The starting design is a 72-residue minibinder, and its target is a MocB-like protein from Eubacteriales. Every structure here, and every change in binding, comes from computation and not from measurement.

The target sequence is: MQRNIIRQFRLNKEENETLKRKAKLCCVTDSALIRMLILGFIPKPKPDKEFYDALRYLSSISNSLHQISAKANALNFVDVPKLEKELKNIEKLKDDLYSKYINPDRDDDKWR

The starting binder is: SSSSDSDKDKTALLILKAYLEILLKAIRKFLARFRNASDGDDFDEIARELYYIPIFLEILLDAFARFIDESS

Predicted starting complex, target first:
Amino acid sequence: MQRNIIRQFRLNKEENETLKRKAKLCCVTDSALIRMLILGFIPKPKPDKEFYDALRYLSSISNSLHQISAKANALNFVDVPKLEKELKNIEKLKDDLYSKYINPDRDDDKWR
Amino acid sequence: SSSSDSDKDKTALLILKAYLEILLKAIRKFLARFRNASDGDDFDEIARELYYIPIFLEILLDAFARFIDESS
């Protein structure tokens, strides 16, 4: 969709700094944030590299669980220490994802 | 709040957290059953249960990766 219409308005210093801060938090331009707010959308943050690294780490854990299962089927042996290590790794990953991307200290009412 | 995009991001993270909790419960249940198992007449059943855990995780990872790509 082409954007051919220009509107101009004035902001005070505090309004301008708030717009810039919110656009930075959502990884969008100032104008994109304004358009999204006019349409009633809150822009979603772009997942950072660390989030994709976490998904790759979870895939590595999946491979480890596969190896444990294969050994159990082939050798009638369950590598309990390795399974418990992966359990702990999954639990830590879950907590890390919650802490980074669902920030419970963040005030959602203030963001509105 | 009427914003659906913010709700989608929080929903995706909550879904991932819920799936990881299900995975943790499955592993913990397996360990509890394995530690309480008597002699190995049930080992084939135990091995089958363990086999499905990584398959479940792979399915979740694929679905979640597609959800992120469609949301970007």

The binder lays two helices against a largely helical, hydrophobic surface. On its first helix, L13 and L16 meet target F51, L20 and L24 reach target K94, and F30 and F34 cover target V78. Binder R28 and R35 form salt bridges with target E91 and E84. The second helix runs back the other way, from F43 beside target N76 to F64 and I68 against target F51.

## Design 1: L31F and L61R

Here's the takeaway for L31F with L61R: predicted binding deteriorates sharply. Binder L31 rests against target V80 and L83, and binder L61 against target L58 and S59. After the swaps, the binder cannot be placed with confidence. The ring may crowd one site, or the charge may be unwelcome at the other, but we can't separate the two. We keep the starting design.

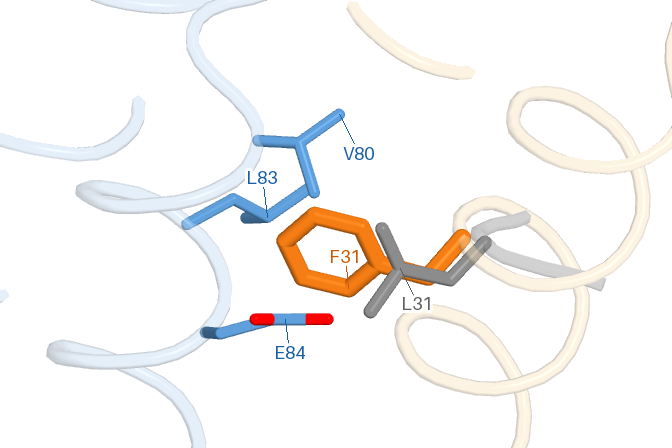
L31F is overlaid on the earlier pose near target V80, L83 and E84, with the old side chain gray, the new one orange and target residues blue. Throughout, dashed lines are the polar contacts of just the one model drawn; a bond that most other predictions lack is treated as absent in the text.

## Design 2: I53K

Think of I53K as a downgrade to predicted binding. Binder I53, on the second helix, only grazes target L65, yet lysine leaves the binder's position uncertain. Perhaps a charge sits badly beside that leucine, though so light a contact explains little. We drop the swap.

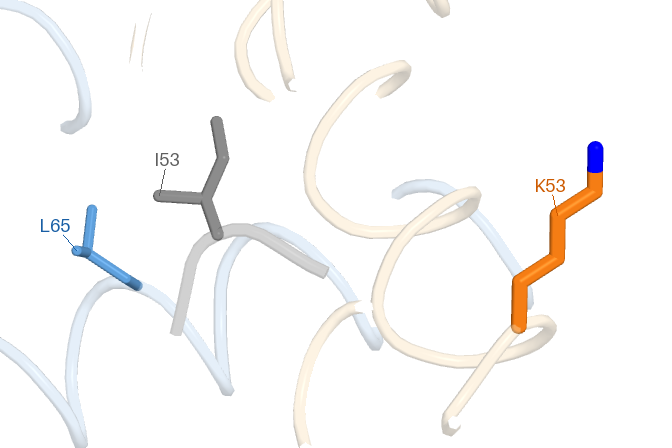
I53K is overlaid on the earlier pose beside target L65.

## Design 3: S1M

Consider S1M, which improves binding in the prediction. This is the binder's loop-like tip, where neither serine nor methionine keeps hold of the target, so the contacts don't account for the gain. Still, it becomes the best design so far.

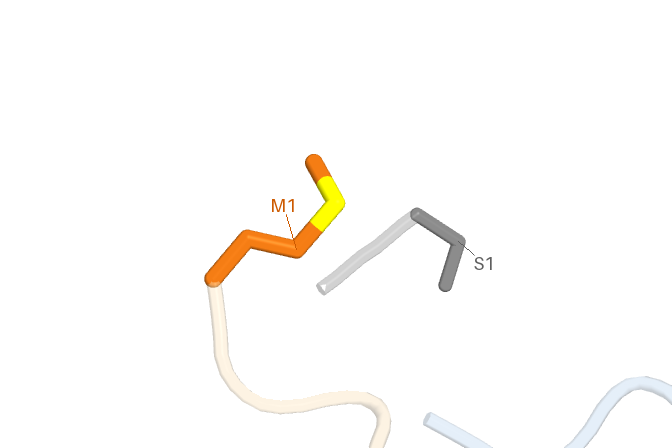
S1M is shown with no target residue near enough to draw.

## Design 4: E21Q

Relative to the best design so far, E21Q gives a much poorer predicted binder. Binder E21, on the first helix, leans against target K94. Glutamine has nearly the same shape without the charge, yet no reliable pose emerges. That contact alone doesn't explain so large a fall. We keep E21.

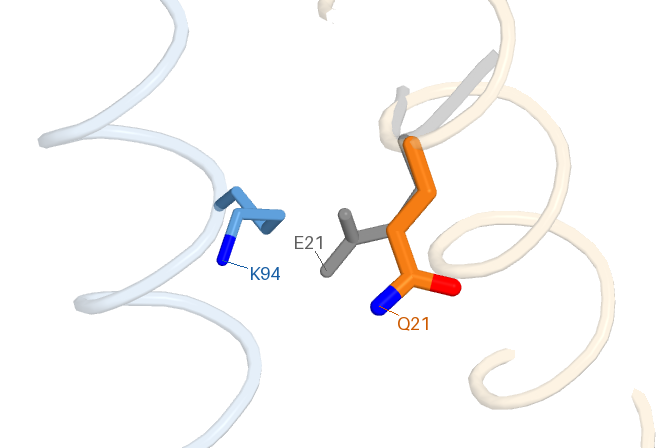
E21Q is overlaid on the earlier pose next to target K94.

## Design 5: L24I

Binding-wise, the L24I variant is predicted to be improved. Binder L24 sits mid-helix among target L87, I90, E91 and K94, and isoleucine keeps the same neighbors. It is just as greasy but branches closer to the backbone, so the gain may reflect a snugger fit. We carry I24 forward alongside M1.

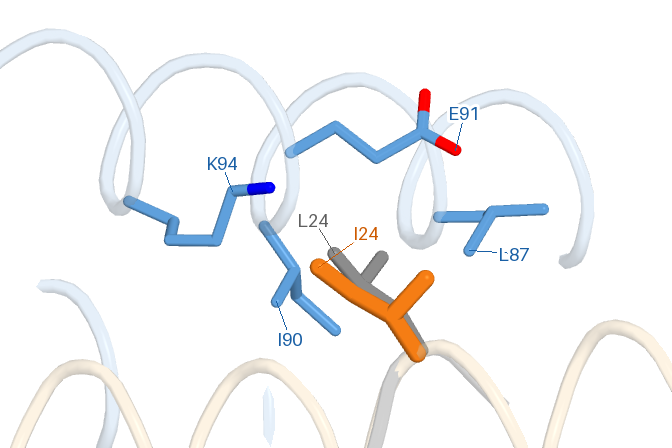
L24I is shown among target L87, I90, E91 and K94.

## Design 6: L14M

Here's the takeaway for L14M: modelled binding holds about steady. Binder L14 touches target I102, while the more flexible methionine finds no lasting partner. That suggests this contact, early in the first helix, contributes little. With nothing gained, L14 stays.

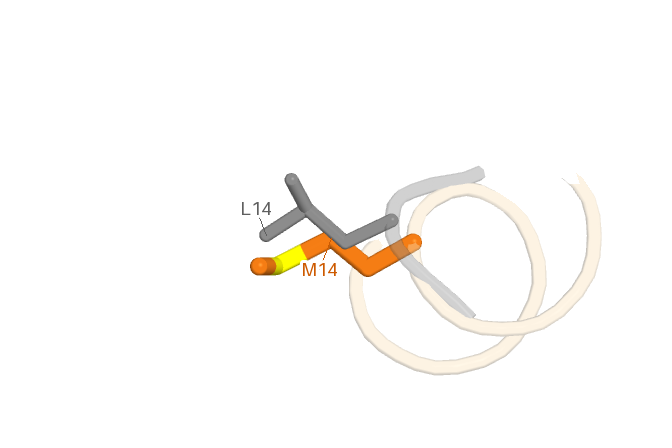
L14M is shown with no target residue within drawing range.

## Design 7: I24R

Think of I24R as a major downgrade to expected binding. We are back among target L87, I90, E91 and K94, and with arginine there is no trustworthy placement. Although E91 could offer a partner, a long, charged side chain probably suits the hydrophobic L87 and I90 much less than leucine or isoleucine does. We keep I24.

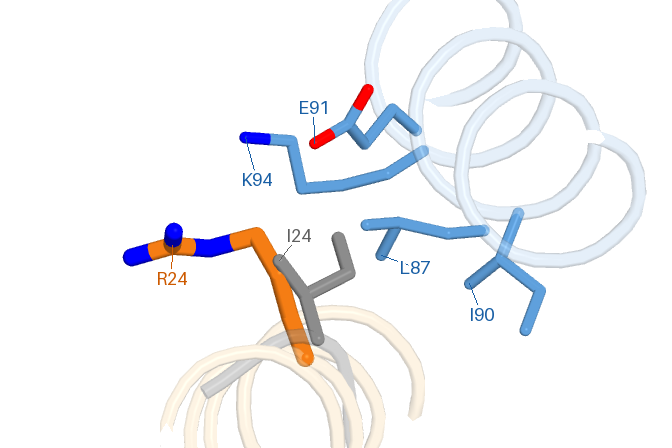
I24R is overlaid on the earlier pose among target L87, I90, E91 and K94.

## Design 8: E58M

Consider E58M, which greatly worsens computed binding. Binder E58, on the second helix, makes a hydrogen bond to target H66. Methionine is a poor substitute for that polar partner, which may be why the modelled complex becomes uncertain. The glutamate stays.

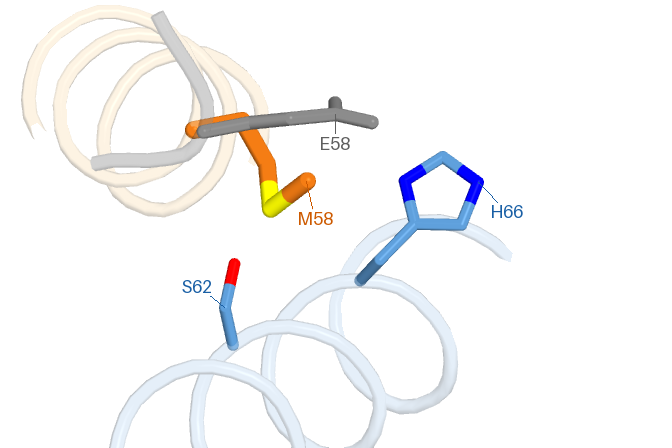
E58M is shown near target S62 and H66.

## Design 9: K8R and E21Y

Next to the best design so far, K8R with E21Y gives a roughly equivalent predicted binder. Binder K8 has no regular partner, whereas arginine reaches target C26. Meanwhile, tyrosine at 21 only brushes target K94. A gain could be masking a loss, but after E21Q it is worth noticing that the negative charge can go, at least in this pairing. Neither swap is kept.

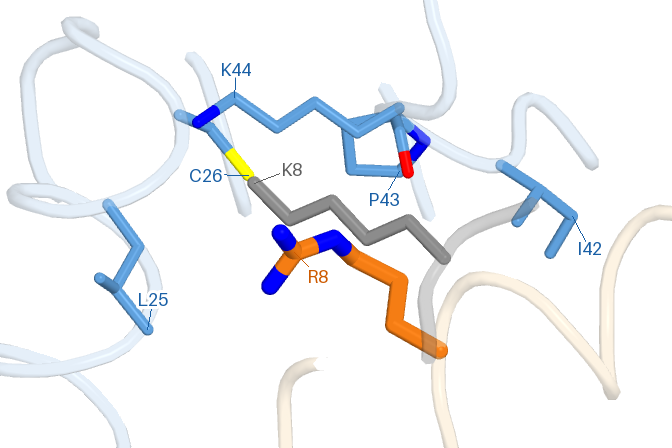
K8R is shown near target L25, C26, I42, P43 and K44.

## Design 10: F34A and L57I

Binding-wise, the variant with F34A and L57I is predicted to be severely impaired. Binder F34 covers target V78 and V80, and binder L57 lies against target S62. The variant has no dependable pose. Alanine removes a whole ring, and isoleucine changes the branching on the second helix, so either could be responsible. We discard both.

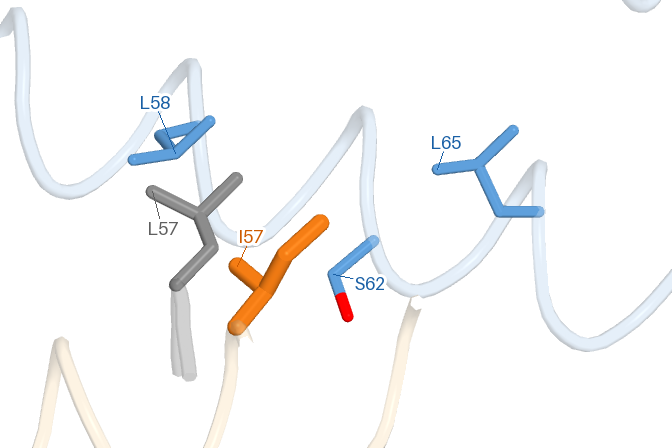
L57I is shown near target L58, S62 and L65.

## Design 11: F34I

Here's the takeaway for F34I: predicted binding stays about level. Isoleucine only skims target V78 and V80, where the ring made fuller contact. The binder also settles differently, bringing its L57 against target I61, which may compensate. So position 34 apparently needn't be aromatic, but we stay with F34.

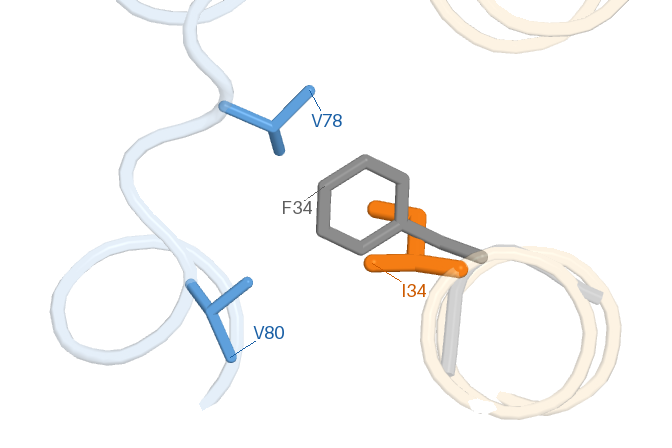
F34I is shown beside target V78 and V80.

## Design 12: L13V and P54S

Think of L13V with P54S as an upgrade to modelled binding. Valine at binder position 13 keeps leucine's partners, target F51, Y101 and I102, and adds L97. Serine at 54 keeps target L65 but lets go of H66, and binder L57 picks up target I61.

The smaller valine may nestle better among the aromatic rings, and removing a proline may relax the second helix, though neither swap is tested alone. Both join the best design so far.

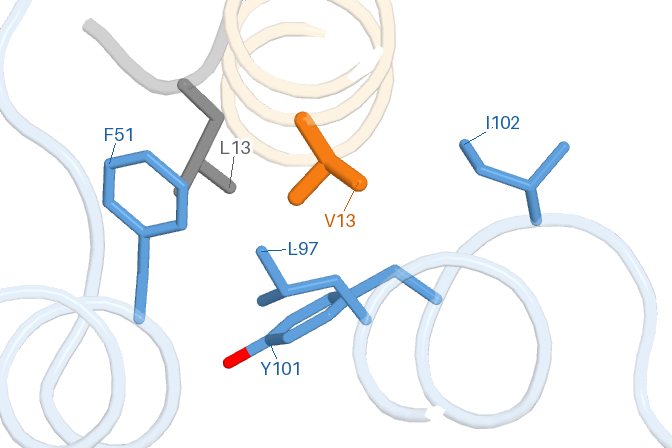
L13V is shown among target F51, L97, Y101 and I102.

## Design 13: L20Y

Consider L20Y, which is predicted to weaken binding greatly. Binder L20 spans target L58 and K94. Tyrosine keeps K94 but trades L58 for I90, L93 and L97, and the binder moves. Its L57 gains target L65, but its L16 loses target F51 and L97, and its E21 loses K94. The ring seems too bulky, making its own contacts at its neighbors' expense. We keep L20.

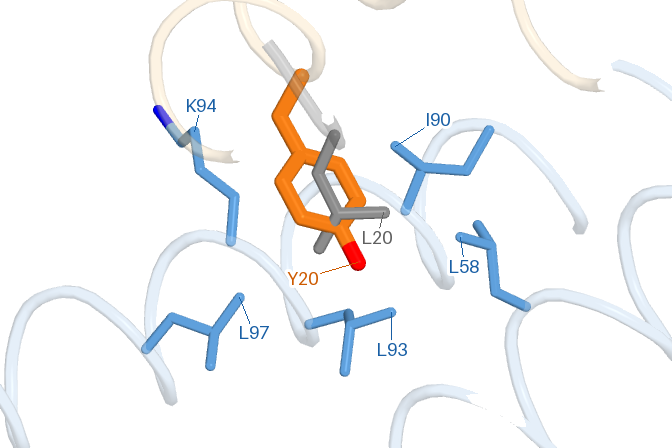
L20Y is shown among target L58, I90, L93, K94 and L97.

## Design 14: A12G and A63N

Compared with the best design so far, A12G with A63N gives a binder predicted to be about as good. Glycine gives up the methyl group with which binder A12 touches target F51. Position 63, on the second helix, stays clear of the target as either residue. Neither site appears to bear much load, and we keep both alanines.

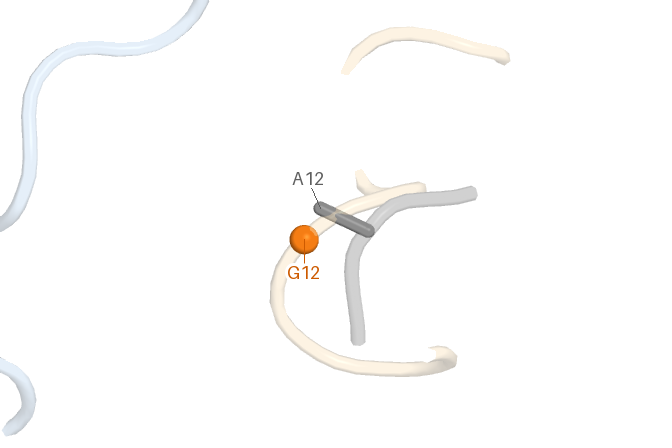
A12G is shown with no target residue close enough to include.

## Design 15: R28M and F30L

Binding-wise, the variant with R28M and F30L is heavily impaired in the prediction. Methionine at binder position 28 still meets target L87 but cannot form the salt bridge to E91. Leucine at 30 loses the ring's hold on target V78 and L83, and binder L57 loses target I61.

Elsewhere, binder L20 gains target I90, binder L50 gains target L83, and the backbone of binder A47 hydrogen-bonds to target S69. These apparently don't make up the difference, though we can't say which swap costs more. Both are dropped.

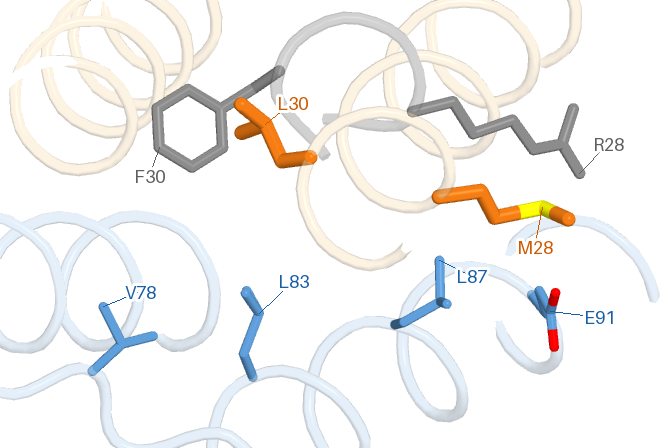
R28M and F30L are shown with target V78, L83, L87 and E91.

## Design 16: L23I and F43R

Here's the takeaway for L23I with F43R: computed binding deteriorates. Isoleucine at binder position 23 loosens the contact with target I90. Binder F43 lies across target A72, N76, F77 and V78, whereas arginine keeps only N76. Binder L57 again loses target I61. Reduced hydrophobic contact is a plausible cause, at either site or both. We keep neither swap.

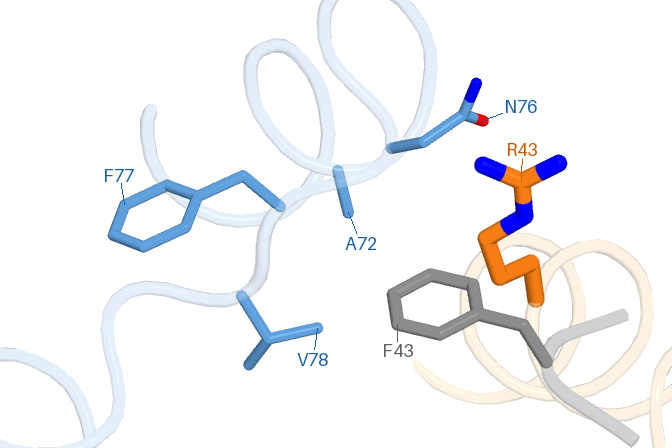
F43R is shown near target A72, N76, F77 and V78.

## Design 17: L31R

Think of L31R as a steep downgrade to predicted binding. In the best design so far, binder L31 nestles against target L83 and E84. Arginine might seem a match for that glutamate, but the binder's placement becomes doubtful. The site probably prefers a compact, nonpolar side chain against L83. We leave the swap behind.

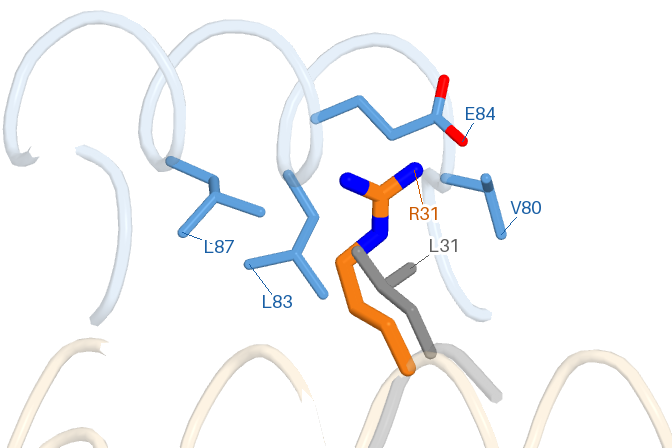
L31R is overlaid on the earlier pose near target V80, L83, E84 and L87.

## Design 18: R35N and E70D

Consider R35N with E70D, which leaves expected binding about where it is. Asparagine at binder position 35 loses the salt bridge to target E84, and position 70 has no persistent target contact before or after. That bridge, at the end of the first helix, looks dispensable, perhaps because water competes for it. Neither swap goes forward.

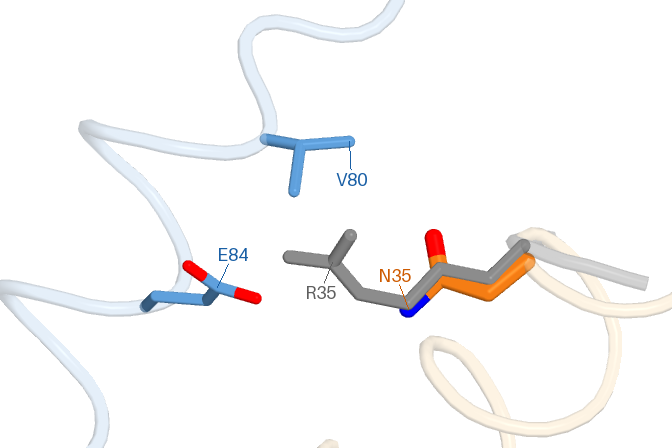
R35N is shown near target V80 and E84.

## Design 19: D9F and L31I

Relative to the best design so far, D9F with L31I gives a better predicted binder. Binder D9 only brushes target K46, P47 and D48, while phenylalanine settles against P47, F51 and Y101. Isoleucine at 31 keeps target L83 and E84. Binder V13 and L16 both lose target F51, so the new ring seems to take over that spot. An aromatic group suits such surroundings, but L31I may contribute too. We keep both.

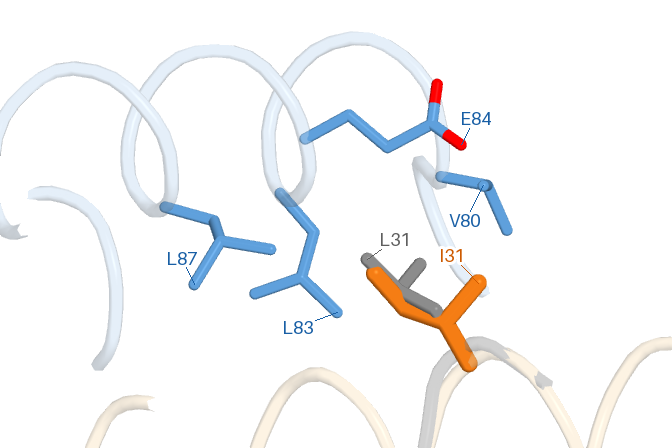
L31I is shown near target V80, L83, E84 and L87.

## The final design

The best design overall carries S1M, D9F, L13V, L24I, L31I and P54S. It is predicted to bind far better than the start, and its interface is modelled with confidence.

Its sequence is: MSSSDSDKFKTAVLILKAYLEILIKAIRKFIARFRNASDGDDFDEIARELYYISIFLEILLDAFARFIDESS

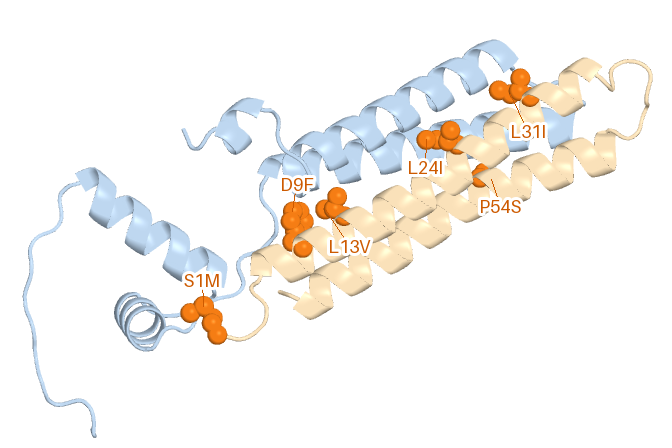
The whole final complex is shown with the target pale blue, the binder pale orange and the side chains that differ from the start as orange spheres.

## What this target wants

The predictions favor compact hydrophobic side chains along the binder's first helix: leucine at 20 against target L58 and K94, isoleucine at 24 against target L87 and I90, and leucine or isoleucine at 31 against target L83. Near target F51 and Y101, they favor phenylalanine at 9 and valine at 13, although each arrives with a second swap. On the second helix, serine at 54 comes with a gain, while L57, L61, F64 and I68 cover the target's hydrophobic stretch from F51 to L65.

Paired swaps also suggest keeping rings at binder positions 30 and 43, near target V78 and N76, and arginine at 28 for target E91. Glutamate is favored over methionine at 58, even though its hydrogen bond to target H66 is not among the final contacts. There appears to be more freedom at 12, 14, 35, 63 and 70, and 34 accepts isoleucine.

What the predictions disfavor is positive charge at binder positions 24, 31 and 53, a bulky tyrosine at 20, and glutamine at 21. Above all, they favor nonpolar side chains that fit this surface without displacing their neighbors.